# Antibody variants against the putative regulatory protein JYG23_05315

The target was the bacterial putative regulatory protein JYG23_05315.

Target sequence: MSNNIINIGFGNVALSNRILAVVSPDSAPIKRFIQDAKENGKLVDATYGRKTRAVIITDCDYIILSAVQPETMAQRFEVTNK

Starting antibody Fv, numbered sequentially along each chain: VH: QVQLQQSGPRLVRPSQTLSLTCAISGDSITRSIYGWNWIRQSPSRGLEWLGYTQYSTRWKNDYAVSVKSRITVNPDTSRNQFTLQLNSVTPEDTALYYCARMLFASASFYWGQGTLVTVSS VL: QSALTQPASVSGSPGQSITISCTGTSSAVAYMNSVSWYQQHPDKAPKVLLYYVSNRASGVSSRFSGSKSGNTASLTISGLQAEDQADYHCSSYADDTTVVFGGGTKLTVL

Predicted structure:
Amino acid sequence: MSNNIINIGFGNVALSNRILAVVSPDSAPIKRFIQDAKENGKLVDATYGRKTRAVIITDCDYIILSAVQPETMAQRFEVTNK
Amino acid sequence: QVQLQQSGPRLVRPSQTLSLTCAISGDSITRSIYGWNWIRQSPSRGLEWLGYTQYSTRWKNDYAVSVKSRITVNPDTSRNQFTLQLNSVTPEDTALYYCARMLFASASFYWGQGTLVTVSS
Amino acid sequence: QSALTQPASVSGSPGQSITISCTGTSSAVAYMNSVSWYQQHPDKAPKVLLYYVSNRASGVSSRFSGSKSGNTASLTISGLQAEDQADYHCSSYADDTTVVFGGGTKLTVL
């Protein structure tokens, strides 16, 4: 009955069951999506000034930027999705 | 869980406007992570993406070049639904039409049940 | 000129592994991380299998896996079963706002 928590960098955590996708920030569609989230007040920057490596899509419309690589995040999710 | 329920006429005459409605339950049409799409399928052309509407700070639309001059996708927040309007149809617009929710970040679709629309005299 | 190319058909026997390719044009390289795969049985709507190349949708068997190399994404089905006989479609962003589908692949289970 424990919550599944995923470390998203710099001592920050997120509930893994509230995350829909983790994607790379490198494509134009994703960059536009990030800008829209920022304008809508729905962007959480958890990079602490480091390079954004992952974009975390939540089920409540918030978008989280993380310096943790998407591949590392995916490994963490595979453990929790089983 | 999200459900998409399609409705609209199955027979449309050439030169008229094809109109279909997709009602959404289990999600809100204003959720900014989702786009609300129309896709059609025919034996000769396969799956064709037609266009979408999405809310973020405002409603945004984009459409496939092949239909851009004839298509409109309209949201209706009060009924939590969206519509396809395709003007000036010809028999080549005969297809199975799907509405679909797209997770915008990955362009992945959750599909409605489909509506076969025949365009003929 | 389709932006995504799939083989028209693929066949395999129960228990085997098969792979279906989805190849974009050179201009599509920047968007190939957005490849999704759909299974469609006769008279049914497509159902998502994989999104963002390799992520399995909820409830999808681990027998389905995806990968990408350059302009080519691949769907692999291991331990082929009779119910895997279906049409398989890939999709991707084609530019900043538009989406394209591959031509589809008919999988026959012998």
């Amino acid at each position: 009955m424990s919550n599944n928590i995923i470390n998203i960098g710099f001592g920050n955590v997120a509930l893994s069951n509230r995350i829909l996708a983790v994607v790379s920030p490198d494509s134009a569609p994703i960059k536009r999506f990030i800008q829209d989230a920022k304008e809508n007040g729905k962007l959480v920057d958890a990079t602490y000034g480091r390079k954004t490596r992952a974009v975390i899509i939540t089920d409540c419309d918030y978008i989280i930027l993380s310096a943790v690589q998407p591949e590392t995040m995916a490994q963490r999710f595979e453990v929790t999705n089983k | 869980q999200v459900q998409l329920q399609q409705s609209g006429p199955r027979l449309v005459r050439p030169s008229q406007t094809l109109s279909l409605t997709c009602a959404i339950s289990g999600d809100s049409i204003t959720r900014s992570i989702y786009g609300w799409n129309w896709i059609r399928q025919s034996p000769s052309r396969g799956l064709e993406w037609l266009g979408y509407t999405q809310y973020s700070t405002r409603w945004k639309n984009d459409y496939a070049v092949s239909v851009k001059s004839r298509i409109t996708v309209n949201p209706d927040t009060s009924r939590n639904q969206f519509t396809l309007q395709l003007n000036s149809v010809t028999p080549e617009d005969t297809a199975l039409y799907y509405c679909a929710r797209m997770l915008f970040a990955s362009a992945s679709f959750y599909w409605g049940q489909g509506t076969l629309v025949t365009v003929s005299s | 000129q389709s932006a995504l190319t799939q083989p028209a058909s693929v066949s395999g026997s129960p228990g085997q592994s098969i792979t279906i390719s989805c190849t974009g044009t050179s201009s599509a390289v920047a968007y190939m991380n957005s490849v999704s795969w759909y299974q469609q049985h006769p008279d049914k709507a497509p159902k998502v299998l994989l999104y963002y190349v390799s992520n399995r949708a909820s409830g999808v068997s681990s027998r389905f896996s995806g990968s990408k190399s350059g302009n080519t994404a691949s769907l692999t089905i291991s331990g082929l079963q009779a119910e895997d006989q279906a049409d398989y479609h890939c999709s991707s962003y084609a530019d900043d706002t538009t989406v394209v589908f591959g031509g589809g692949t008919k999988l026959t289970v012998l």

All structures and binding effects described here were computed, and none was measured.

## The loops facing target F33, R32 and L20

The first variant carried heavy-chain I33N/A105K. I33 in CDR-H1 had rested against target F33, I57 and D61, and A105 in CDR-H3 against target V23, F33 and I57. Predicted affinity fell, and the complex could not be modelled reliably. Polar side chains may have suited this largely hydrophobic patch poorly, though neither mutation was tested alone.

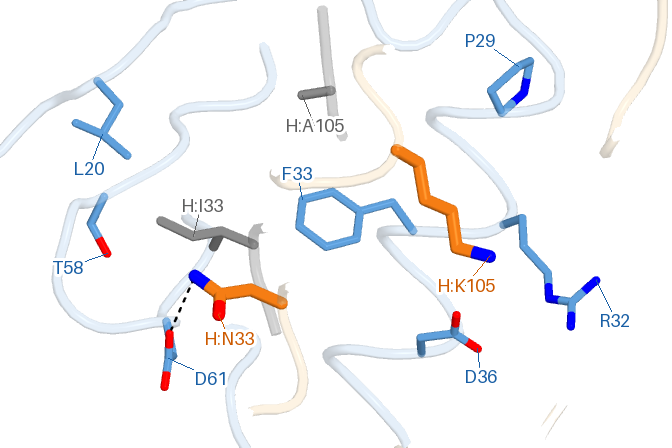
Heavy-chain I33N/A105K is shown near target F33, D36 and D61, with old side chains gray, new ones orange and target residues blue. Here and below, any dashes link polar atoms that lie close in one sampled model; the text counts only contacts that most of the models share.

Light-chain T97S removed a methyl group from a CDR-L3 residue that had only grazed target R32. This variant scored below the parent sequence, which was still the starting design. No dependable binding geometry emerged, and so faint an original contact did little to explain the loss.

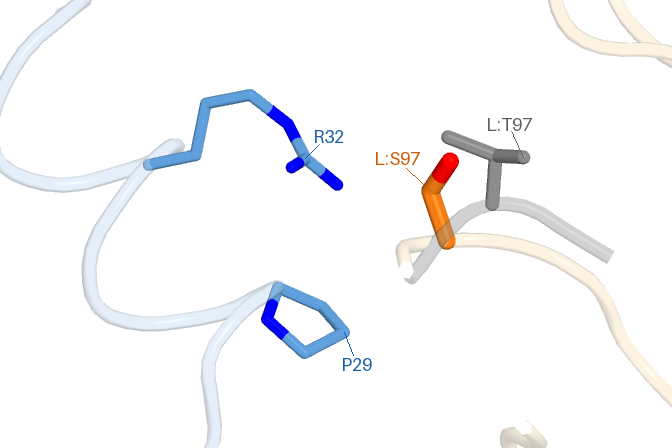
Light-chain T97S is shown with target P29 and R32.

Heavy-chain L103V shortened the CDR-H3 side chain that had lain against target L20. The variant was predicted to bind more weakly, and its placement on the target was uncertain. Valine branches closer to the backbone than leucine, which may have spoiled the fit.

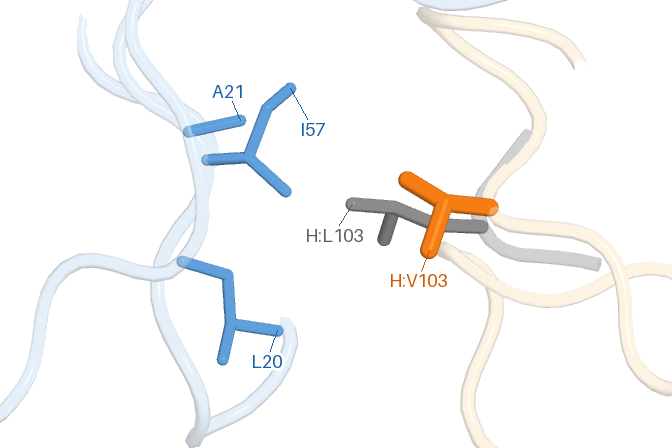
Heavy-chain L103V appears beside target L20, A21 and I57.

Heavy-chain F104I was paired with light-chain V99F. F104 in CDR-H3 had touched target F33, while V99 in CDR-L3 had no consistent target contact. The pair was expected to reduce affinity and gave no trustworthy complex. A bulky ring at light-chain position 99 might have disturbed neighbouring loops, but the two effects could not be separated.

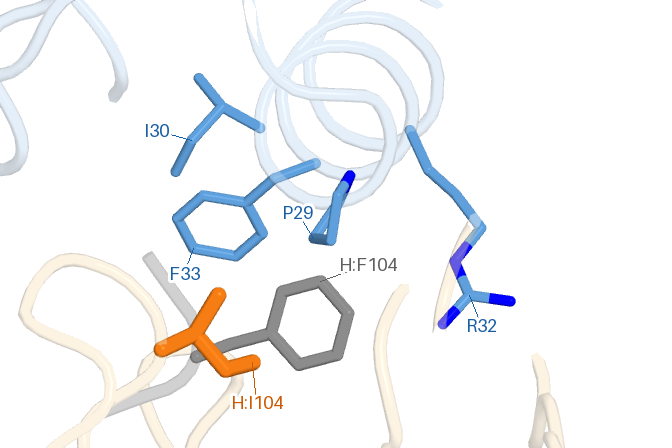
Heavy-chain F104I is drawn with target P29, I30, R32 and F33.

The next variant combined heavy-chain I33H with light-chain Y52L. The isoleucine had contacted target F33, I57 and D61, while the CDR-L2 tyrosine had leaned on target V23 and hydrogen-bonded to the backbone of target S24. Predicted affinity fell, with no reliable structure to inspect. Leucine lacks the tyrosine hydroxyl and histidine is more polar than isoleucine, so either change could have contributed.

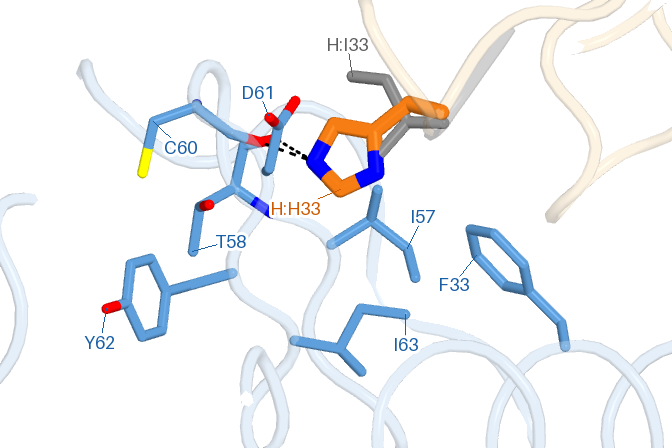
Heavy-chain I33H is shown among target F33, I57, T58 and D61.

## The three heavy-chain loops

Heavy-chain T30R placed a positive charge at a CDR-H1 position with no persistent target contact. Predicted affinity was essentially unchanged, and the mutation was not kept. The arginine found no steady partner either, which probably explained its neutrality.

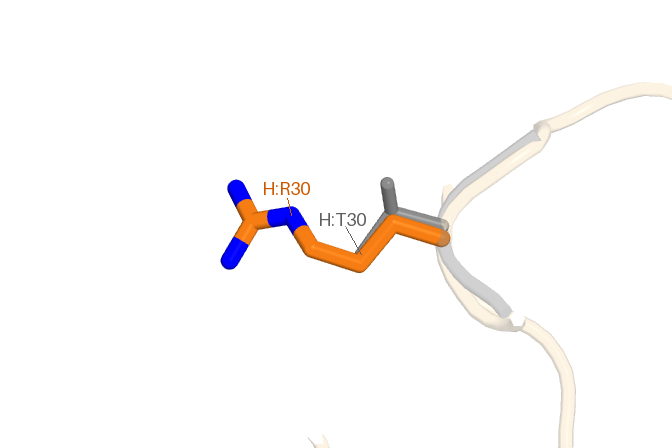
Heavy-chain T30R is shown with no target residue close enough to draw.

Heavy-chain S106T added a methyl group to a CDR-H3 residue that had made no regular contact with the target. Predicted affinity rose, and this variant became the parent sequence. The threonine brushed target A21 and V23, while heavy-chain S56 lost its contact with target D36. The methyl may have covered a little hydrophobic surface or steadied the loop, although such light contacts left the cause uncertain.

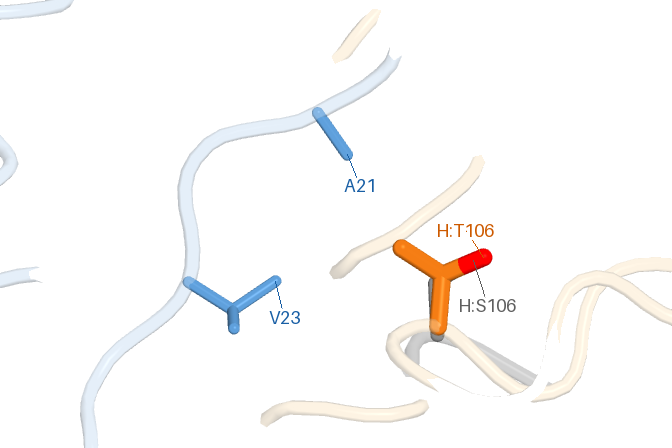
Heavy-chain S106T appears next to target A21 and V23.

On that background, heavy-chain L103I replaced the leucine touching target L20 with its isomer. The variant scored far below the parent sequence and could not be placed with confidence. Isoleucine retains leucine's size and hydrophobicity but shares valine's β-branching, so the two losses at this position suggested that shape mattered.

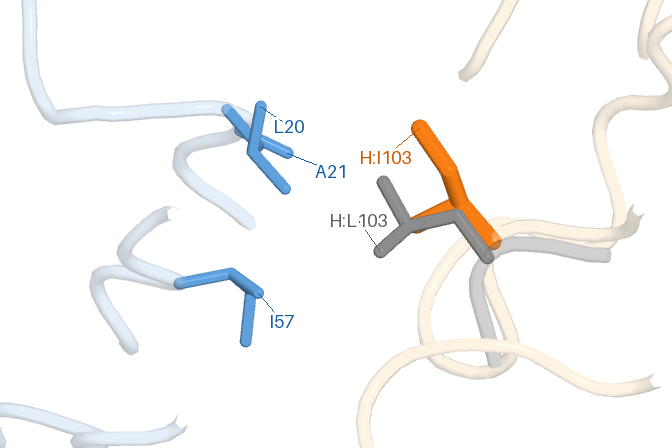
Heavy-chain L103I is drawn with target L20, A21 and I57.

In CDR-H2, heavy-chain T57H changed a residue that had sat against target N40. It scored about level with the parent sequence and was not carried forward. The histidine kept that contact and added hydrogen bonds to N40, one through its own backbone. Heavy-chain S56 also bonded to N40, while heavy-chain A105 lost contact with target F33. The gains and loss may have cancelled, or the new bonds may merely have replaced bonds to water.

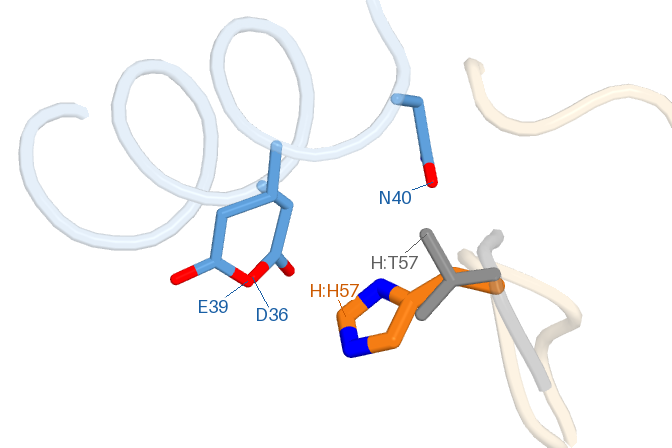
Heavy-chain T57H is shown beside target D36, E39 and N40.

## CDR-L1, CDR-L2 and CDR-H1

Light-chain S34F put an aromatic ring in CDR-L1, where the serine had lacked any stable target contact. The variant was predicted to bind more tightly and became the parent sequence, retaining heavy-chain S106T. The phenylalanine reached target S27 and I30 at the start of a helix, plausibly burying surface that serine had been too small to cover.

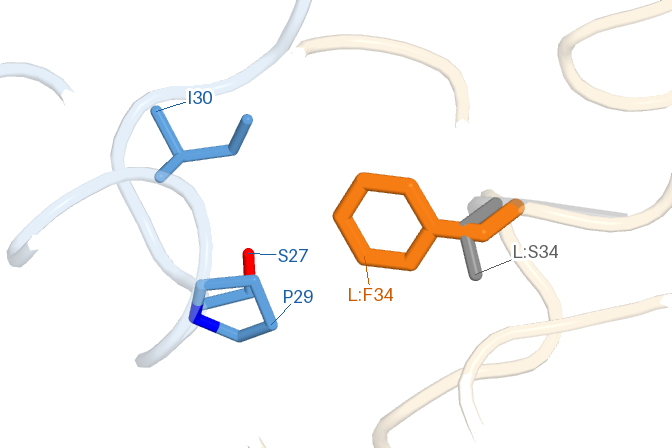
Light-chain S34F appears with target S27, P29 and I30.

Heavy-chain I33H was then tried alone, replacing the isoleucine that met target F33, I57 and D61. This mutation was expected to reduce affinity. The histidine kept those neighbours and hydrogen-bonded to the backbone of target T58, while heavy-chain T57 lost contact with target N40. The added bond probably did not repay the cost of burying a polar ring, a reading consistent with both earlier variants at this position.

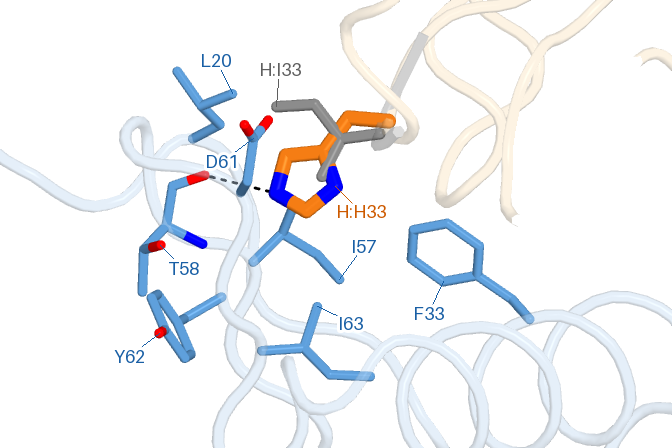
Heavy-chain I33H is drawn near target F33, I57, T58 and D61.

Heavy-chain R31I/I33L changed that isoleucine together with R31, which had lain against target D61, formed a salt bridge with it and hydrogen-bonded to the backbone of target D59. Predicted affinity fell sharply. The leucine preserved contact with target F33, I57 and D61, but heavy-chain I31 only skimmed D61. New hydrogen bonds from heavy-chain S32 to target D61 and from heavy-chain S56 to target N40 did not compensate. Losing arginine's hold on the acidic loop was the likeliest cause, although the leucine could have contributed.

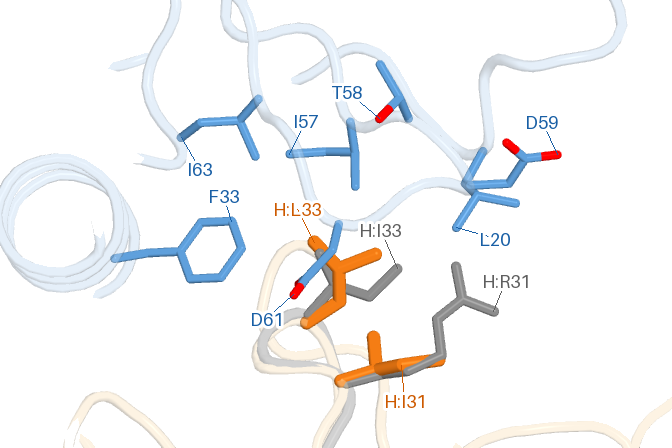
Heavy-chain R31I/I33L is shown with target F33, I57, D59 and D61.

Light-chain F34I/Y52F replaced the ring touching target S27 and I30, along with the tyrosine that contacted target V23 and bonded to the S24 backbone. The variant was predicted to bind much more weakly, and no convincing complex was obtained. The loss of aromatic packing, of the tyrosine hydroxyl, or of both may have been responsible.

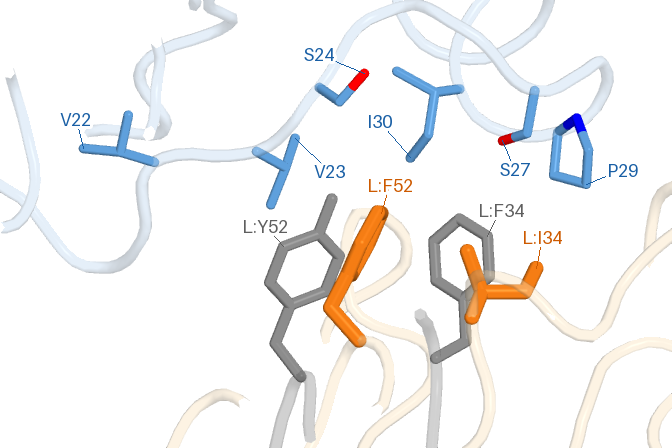
Light-chain F34I/Y52F appears near target V23, S24, S27 and I30.

## CDR-H1 and CDR-H3 at target D61 and F33

Heavy-chain S32T/F104I altered a serine whose backbone had hydrogen-bonded to target D61 and the phenylalanine that had rested on target F33. The pair was expected to enhance affinity and was adopted into the parent sequence. Both new residues kept the old contacts, so the contacts did not explain the gain, and neither mutation could be credited alone. The earlier loss with F104I may have reflected its partner, light-chain V99F, or the different background.

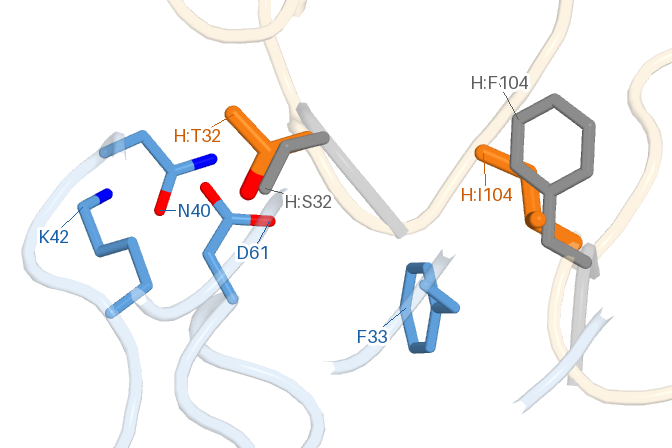
Heavy-chain S32T/F104I is drawn with target F33, N40, K42 and D61.

Heavy-chain R31H/A105F exchanged the arginine engaging target D59 and D61 and the alanine tucked against target F33 and I57. This variant scored far below the parent sequence, and its binding geometry was unresolved. Histidine, shorter and mostly uncharged, probably could not maintain the salt bridge, while phenylalanine may have overfilled the alanine's space.

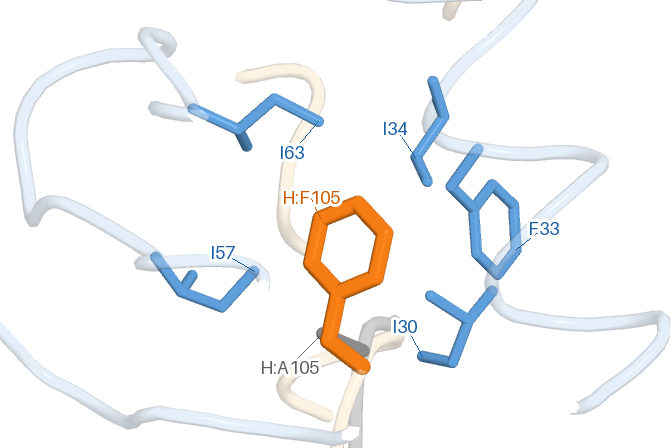
Heavy-chain A105F is shown among target I30, F33, I34 and I57.

Heavy-chain A105V enlarged the same alanine, beside target F33 and I57, by two methyl groups. Predicted affinity fell. The valine touched target V23 and I30 as well as F33 and I57, and the heavy-chain T57 backbone gained a hydrogen bond to target N40. However, target L20 lost both its contact with heavy-chain L103 and its backbone hydrogen bond with light-chain Y51. The extra bulk may have shifted the antibody away from L20, in keeping with the losses in the variants carrying lysine or phenylalanine here.

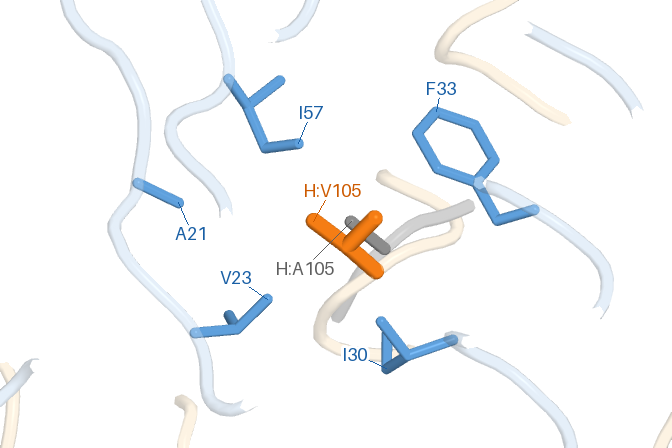
Heavy-chain A105V appears with target V23, I30, F33 and I57.

## The whole interface

The best design carried heavy-chain S32T/F104I/S106T and light-chain S34F. It was predicted to bind far more tightly than the starting antibody, and its interface was modelled with confidence.

Final sequence: VH: QVQLQQSGPRLVRPSQTLSLTCAISGDSITRTIYGWNWIRQSPSRGLEWLGYTQYSTRWKNDYAVSVKSRITVNPDTSRNQFTLQLNSVTPEDTALYYCARMLIATASFYWGQGTLVTVSS VL: QSALTQPASVSGSPGQSITISCTGTSSAVAYMNFVSWYQQHPDKAPKVLLYYVSNRASGVSSRFSGSKSGNTASLTISGLQAEDQADYHCSSYADDTTVVFGGGTKLTVL

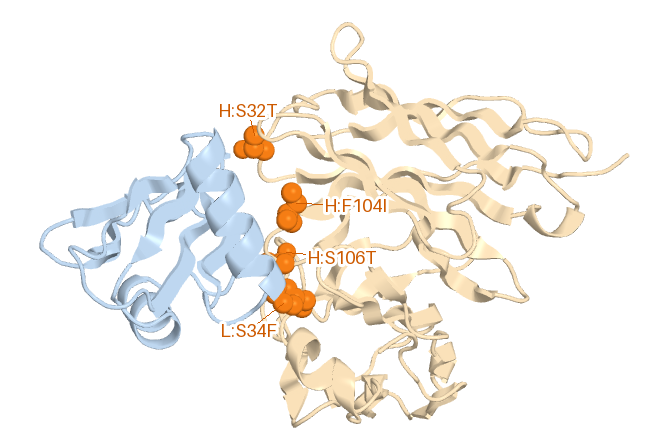
The final complex is shown with the target pale blue, the antibody pale orange and the side chains that differ from the start as orange spheres.

The predictions favored a closely fitted hydrophobic centre, with heavy-chain I33, I104 and A105 around target F33 and heavy-chain L103 against target L20. They preferred threonine to serine at heavy-chain position 106, and phenylalanine to serine at light-chain position 34, where the ring covered target S27, P29 and I30. Light-chain Y31 and Y93 added further aromatic contacts with target P29.

Around that centre, the favored design held target D59 and D61 with heavy-chain R31, bonded to D61 through the heavy-chain T32 backbone, and paired target D36 with heavy-chain K60. Light-chain Y51, in the framework, and Y52 bonded to the target backbone at L20 and S24. Of these, K60 and Y51 were never varied, and the others changed only alongside a second mutation.

The predictions argued against polar residues at heavy-chain position 33, β-branched residues at 103 and side chains larger than alanine at 105, and less directly against replacing heavy-chain R31 or light-chain Y52. Overall, they favored adding nonpolar contact where there was room, while preserving the contacts with target L20 and the salt bridge to target D61.